Nanobody changes against an Nlp family transcriptional regulator

The target is an Nlp family transcriptional regulator from Pseudovibrio, or possibly one domain of it: MTHTREDDMDSAEILFLLRKAGRSYAFVDRTYTLPKGTAVNTARQPHPRGEQALAKVLGLSPLNIWPSRYDASTGERLSPQPLENYRTQRILAQRQNVTPDLTCEAAA

The starting nanobody, numbered sequentially along its chain: EVQLVESGGGLVQTGDSLRLSCAASGSDISKHVLAWFRQAPGKQRELVARVIYGDKTYYADFAKVRFTISRDTAKQTVYLQMSSLRPEDTAVYYCAVFIFLGRYWGQGTQVTVSS

Predicted structure:
């Protein structure tokens, strides 16, 4: 049994929970030695290290956050991930042009 | 340490209803994925229903109409209300919780539905 991406928390819901804990996506990246932008990108598409890091900071099972990325019966991460879990390859990640000054998050 | 204790199983007739309970201790169940699984003899354990963050519920196709999962966070208990029971529902029913990267099981409770 599998879930669709519509069952997953979106990036805004994840950010809301991070903010309630006094944290940010940038905090997750720094704390778990992830490349900049990894935690926020994990909210958009599968990334095994980012998923573990976010889940740990939030205190939730990764299955709780992204039901579509994990096996409902075993709780194990799906490998390979369903193709529908990825954004189309119309744009490289650097064209997202995530502004380096997401400044309200840098205080951590 | 998380502990789960199922109860409420038994022998019933086709068409009967039955309510399973799972008492949880050692963690706040409001923050975790809680589920019911079942295992019939000679078959793999299969998901019946689960409840996740925000009280969102999900059901296997066979359970969507006849079964209801719920939880009572004050009592730290998760329930499975089963109705219109059929012989093919005969199985050991397990409560499960997913905490971070771990999955924890109860001991199981036998449900037997006679024709």

Every structure and binding effect described here is computed, not measured.

What happens with phenylalanine in place of Val33, phenylalanine in place of Tyr59 and leucine in place of Arg103? In the starting nanobody, the first parent, Val33 touches target Leu63 and Asn64, Tyr59 grazes target Met1, and Arg103 hydrogen-bonds to the target's Ser73 backbone and touches Thr74.

Prediction: The mutant is less likely to bind, by the model, and has no reliable placement. No single change can be blamed, and the parent stays.

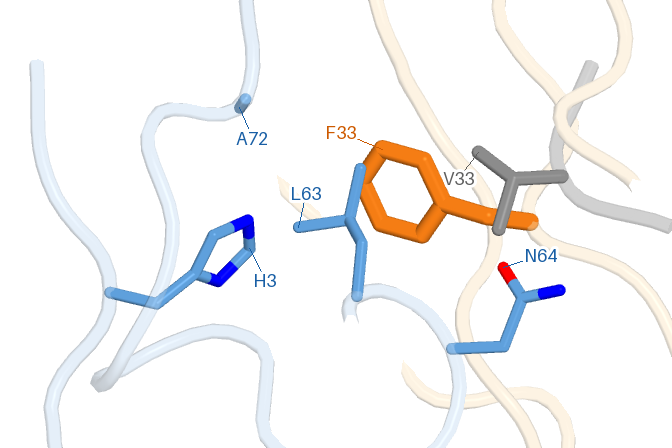
Phenylalanine (orange) in place of Val33 (gray), with target His3, Leu63, Asn64 and Ala72 (blue). Throughout, dashed lines are the polar contacts of just the one model drawn; the text follows the consensus of the predictions, so the two can differ.

What about phenylalanine in place of Tyr59, valine in place of Phe98 and isoleucine in place of Phe100? Tyr59 skims target Met1, and Phe98 meets target Leu63 and Gly75. Phe100 rests against target Ala55 and Lys56, its backbone hydrogen-bonding to Ser61.

Prediction: These changes are predicted to weaken binding. The complex becomes uncertain, perhaps because smaller side chains cannot replace the aromatic rings in CDR3.

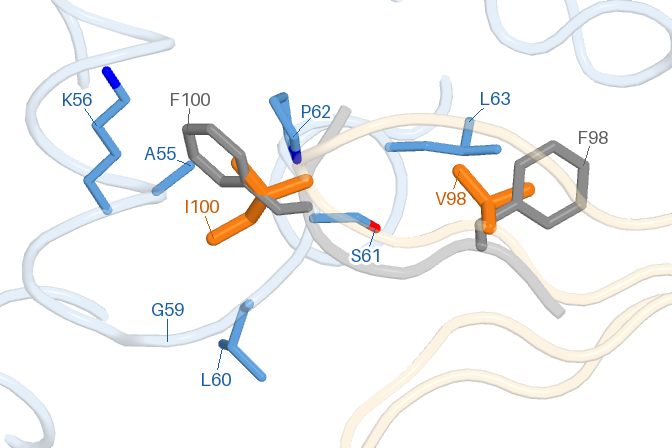
Isoleucine in place of Phe100 and valine in place of Phe98, with target Ala55, Lys56, Ser61 and Leu63.

Does methionine in place of Leu101, which touches target Pro62, make a difference?

Prediction: The mutant is predicted to bind about as well as the parent, which is kept. Methionine finds no lasting contact, suggesting that this packing contributes little.

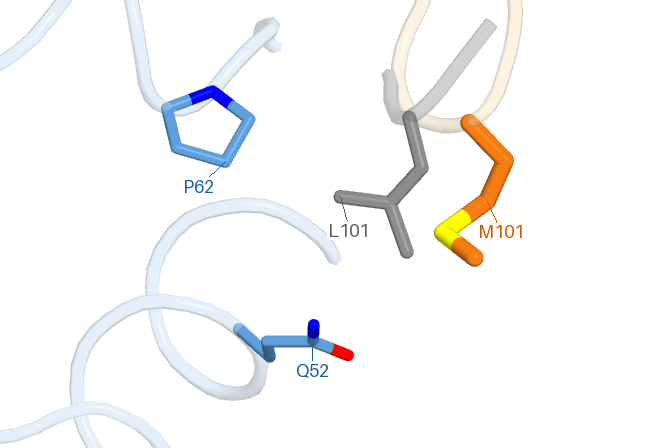
Methionine in place of Leu101, with target Gln52 and Pro62.

How does threonine in place of Tyr53 fare? This CDR2 tyrosine lies against target Met9 and Leu17, and its backbone hydrogen-bonds to Asn64.

Prediction: It is predicted to bind worse, with no dependable arrangement on the target. Threonine is probably too short to cover that hydrophobic patch.

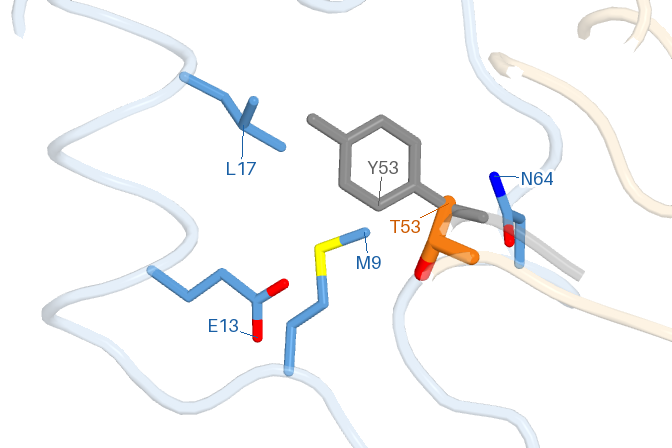
Threonine in place of Tyr53, with target Met9, Glu13, Leu17 and Asn64.

What follows from isoleucine in place of Val33, the CDR1 residue against target Leu63 and Asn64?

Prediction: By the model, binding is less likely, and the new contacts are unclear. Isoleucine adds only a methylene group, so space here may be tight.

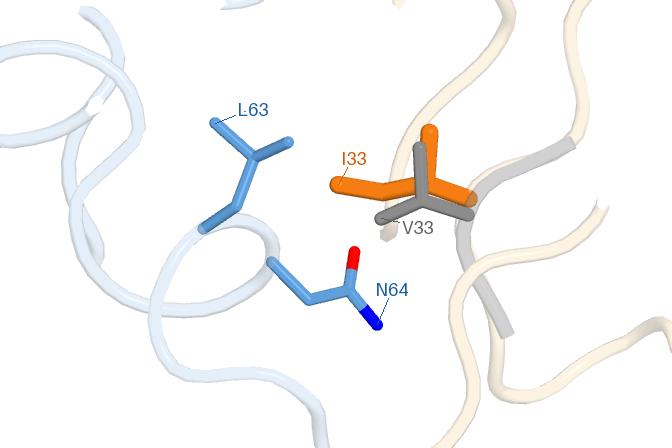
Isoleucine in place of Val33, with target Leu63 and Asn64.

What does glutamate in place of Tyr58 do? The tyrosine, in CDR2, leans on target His3 and Asp7.

Prediction: The change is predicted to weaken binding and leaves the nanobody's position unresolved. Glutamate removes the ring and may be repelled by target Asp7.

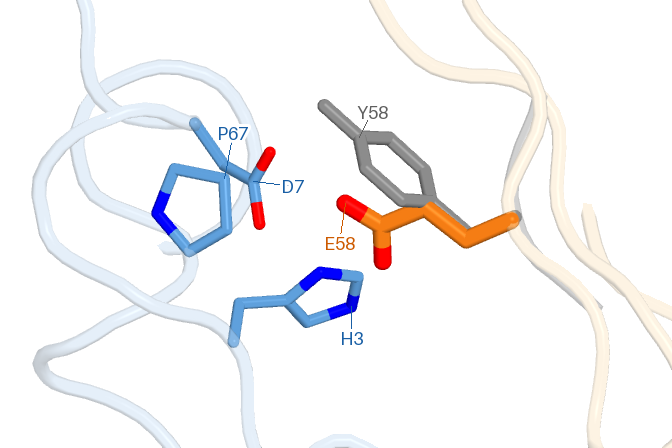
Glutamate in place of Tyr58, overlaid on the parent's pose, with target His3, Asp7 and Pro67.

And aspartate in place of Tyr53, which covers target Met9 and Leu17 and bonds through its backbone to Asn64?

Prediction: This mutant is predicted to bind worse and cannot be placed with confidence. Like threonine, aspartate is short and polar, probably a poor match for those greasy side chains.

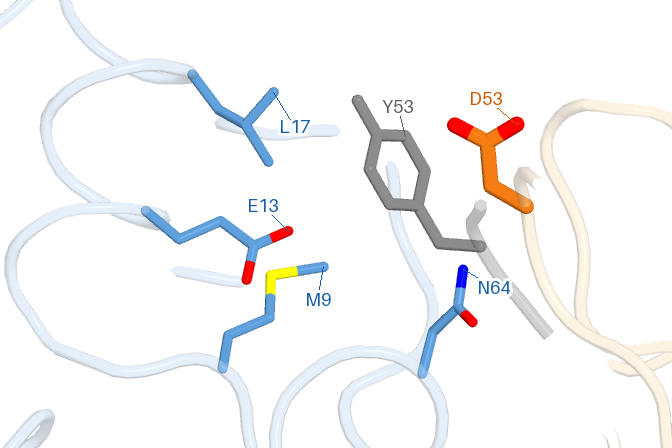
Aspartate in place of Tyr53, overlaid on the parent's pose, with target Met9, Glu13, Leu17 and Asn64.

What comes of arginine in place of Lys31? This CDR1 lysine hydrogen-bonds through its backbone to target Asn64.

Prediction: Arginine is predicted to strengthen binding, and the mutant becomes the parent. Arg31 keeps that bond, hydrogen-bonds to the backbone of target Leu58 and Gly59, and touches Leu60. Its branched guanidinium group probably reaches carbonyl oxygens that lysine cannot. Elsewhere, binder Leu47 gains contact with target Ala72, and binder Arg50 with target Leu63.

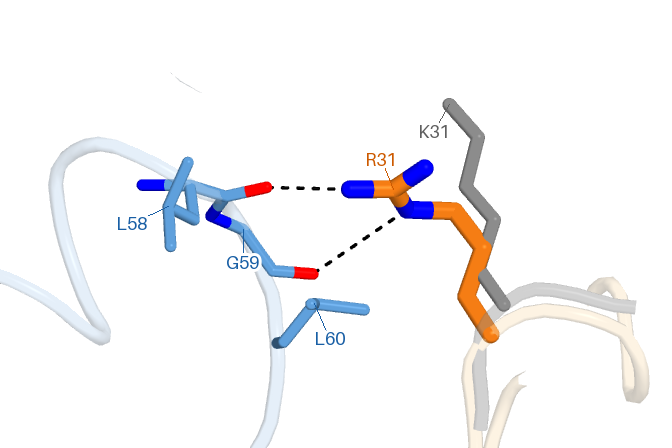
Arginine in place of Lys31, with target Leu58, Gly59 and Leu60.

How does this parent respond to arginine in place of Val33, which sits against target Leu63 and Asn64?

Prediction: Binding is far less likely, by the model, and no trustworthy complex emerges. As with isoleucine and phenylalanine, crowding is plausible, here compounded by burying a charge.

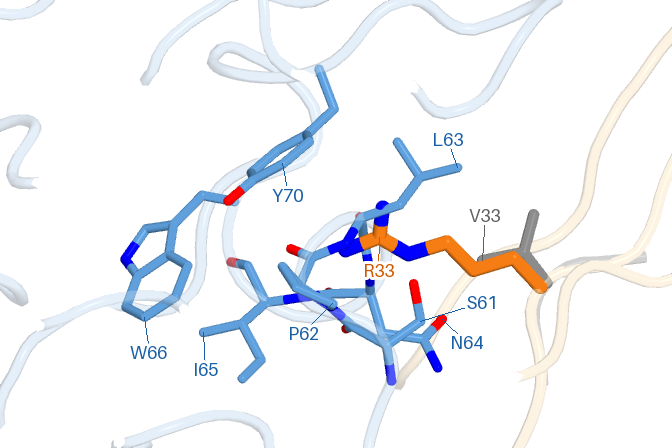
Arginine in place of Val33, overlaid on the parent's pose, with target Leu63, Asn64, Trp66 and Tyr70.

What is the effect of lysine in place of Arg103? This CDR3 arginine hydrogen-bonds to the target's Ser73 backbone and touches Thr74.

Prediction: The mutant is predicted to bind worse, its placement uncertain. The charge is preserved, so arginine's reach or hydrogen-bonding geometry seems to matter.

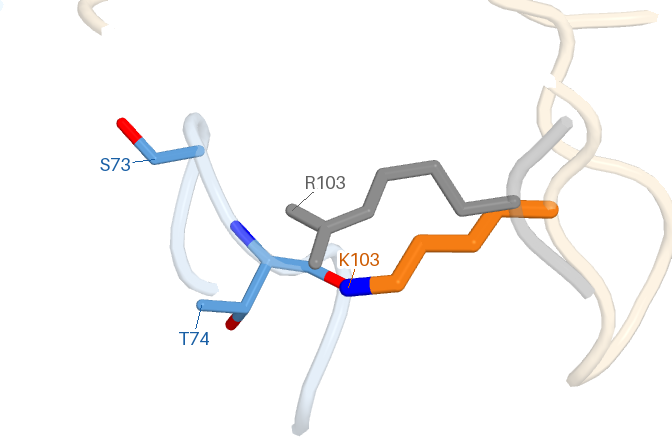
Lysine in place of Arg103, with target Ser73 and Thr74.

What about methionine in place of Leu34, a CDR1 residue with no persistent target contact?

Prediction: This mutant is predicted to bind far better and becomes the parent. Met34 has no persistent contact either. Binder Phe100 regains its backbone hydrogen bond to target Ser61, while binder Arg50 trades target Leu63 for Met1. These shifts hardly explain so large an effect; altered packing inside the nanobody may contribute.

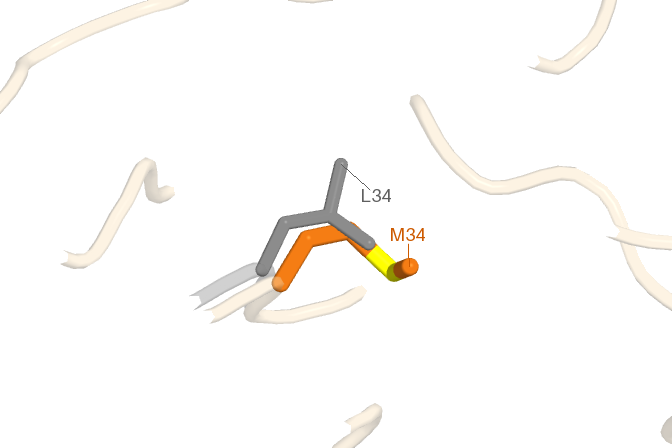
Methionine in place of Leu34, with no target residue near enough to draw.

How does phenylalanine in place of Arg50 fare? This CDR2 arginine touches target Met1, His3 and Ala72 and hydrogen-bonds to His3.

Prediction: It is predicted to weaken binding greatly, leaving no clear docking arrangement. A rigid phenyl ring cannot supply that hydrogen bond and may fit the space poorly.

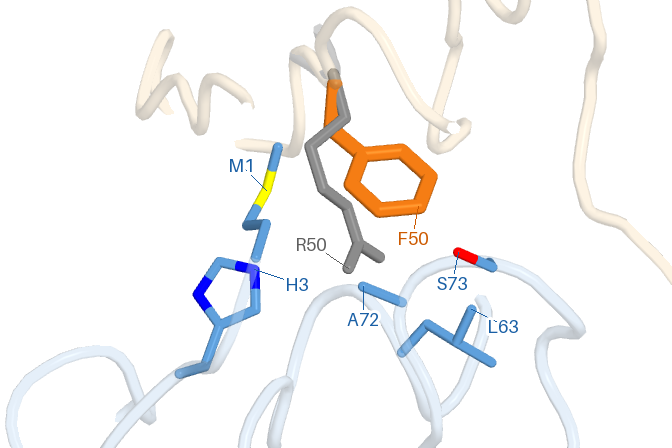
Phenylalanine in place of Arg50, overlaid on the parent's pose, with target Met1, His3, Leu63 and Ala72.

What does leucine in place of Arg103 do alone? The parent's arginine hydrogen-bonds to the target's Ser73 backbone.

Prediction: The model makes this mutant far less likely to bind. Leu103 holds no stable contact, binder Arg50 loses target Met1, and binder Phe98 loses target Ser73. Together with the lysine result, this suggests that arginine anchors this part of the interface.

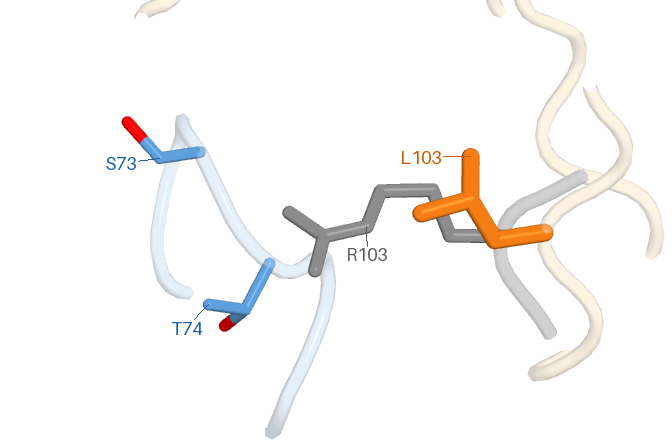
Leucine in place of Arg103, with target Ser73 and Thr74.

What happens with aspartate in place of His32, a CDR1 residue that only brushes target Asn64?

Prediction: The mutant is predicted to bind far worse. Asp32 makes no lasting contact, and hydrogen bonds disappear between binder Arg31 and target Gly59 and between binder Phe100 and target Ser61. Arg50 and Phe100 gain packing against target Leu63 and Ala55, respectively, apparently without compensating. Histidine may help hold the neighboring loops in position.

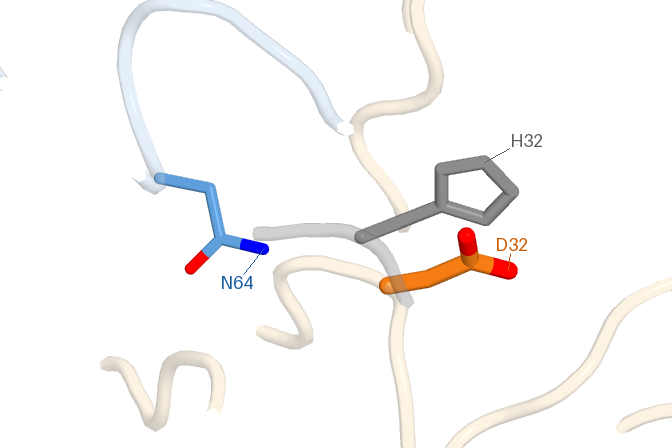
Aspartate in place of His32, with target Asn64.

What results from glutamate in place of Ser30, phenylalanine in place of Tyr53 and aspartate in place of Gly102? Ser30 in CDR1 and Gly102 in CDR3 lack stable target contacts. Tyr53 touches target Met9, Leu17, Leu60 and Asn64, its backbone bonding to Asn64.

Prediction: Together they are predicted to strengthen binding, and all are carried forward. Phe53 keeps tyrosine's contacts, so the hydroxyl appears dispensable, while Glu30 and Asp102 find no steady partners. Binder Ile52 gains target Asn64, and binder Phe100 gains target Gln52 and Ala55; binder Val33 and Arg50 lose packing against target Asn64 and His3, respectively. No single change can take the credit.

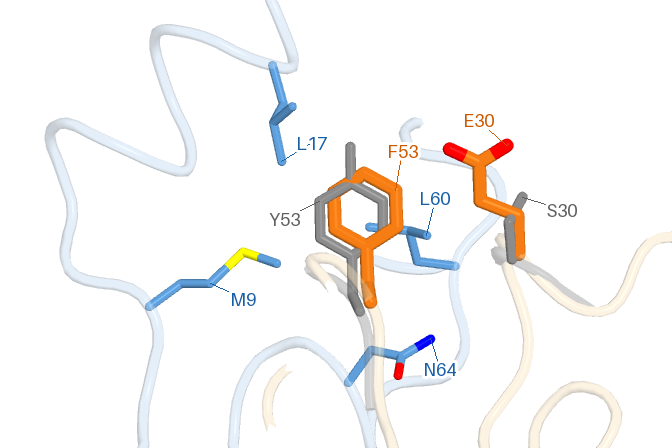
Phenylalanine in place of Tyr53 and glutamate in place of Ser30, with target Met9, Leu17, Leu60 and Asn64.

What about glycine in place of Met34, isoleucine in place of Thr57 and histidine in place of Tyr58? Of these, only Tyr58 consistently touches the target, at Met1, His3 and Asp7.

Prediction: By the model, this mutant is far less likely to bind, and its contacts cannot be read reliably. Glycine may leave an internal cavity and histidine may cover less surface, but the changes cannot be separated.

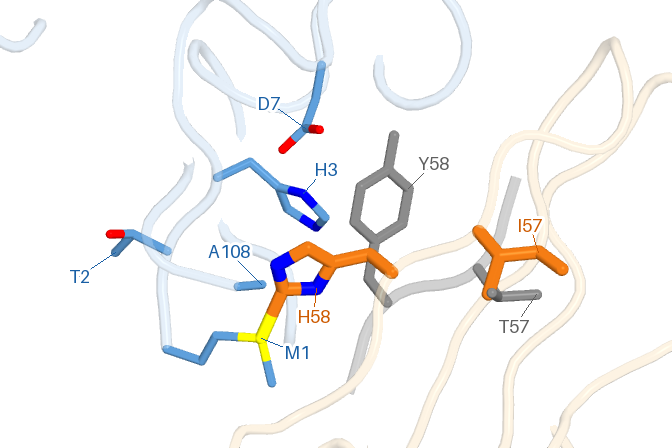
Histidine in place of Tyr58 and isoleucine in place of Thr57, with target Met1, His3 and Asp7.

The best design carries Glu30, Arg31, Met34, Phe53 and Asp102, forms a confidently modelled interface, and is predicted to bind far better than the start: EVQLVESGGGLVQTGDSLRLSCAASGSDIERHVMAWFRQAPGKQRELVARVIFGDKTYYADFAKVRFTISRDTAKQTVYLQMSSLRPEDTAVYYCAVFIFLDRYWGQGTQVTVSS

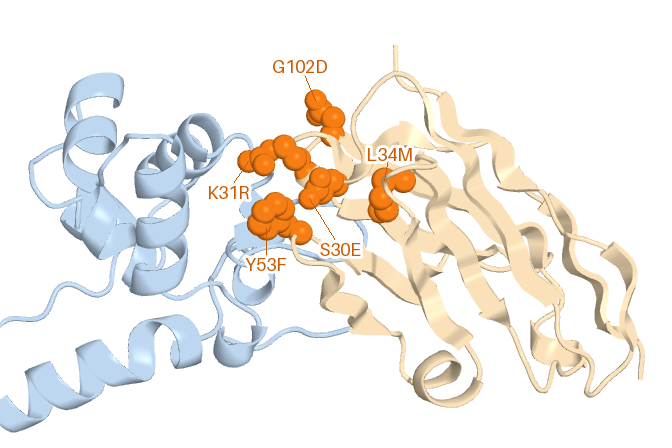
The final complex, with the target pale blue, the binder pale orange and side chains that differ from the start as orange spheres.

Against this target, the predictions favor binder arginines at 31 and 103 for hydrogen bonds to the target's backbone, and at 50 for target His3. They favor aromatic rings at binder 53, over target Met9 and Leu17, and at 58, beside target His3 and Asp7. The binder's Phe98 and Phe100 also look worth keeping, though neither is changed alone. In CDR1, they favor a small valine at 33, along with His32 and Met34, which seem to act indirectly. They argue against extra bulk at 33, short polar side chains at 53, acidic ones at 32 or 58, and replacing Arg50 or Arg103, the latter even with lysine.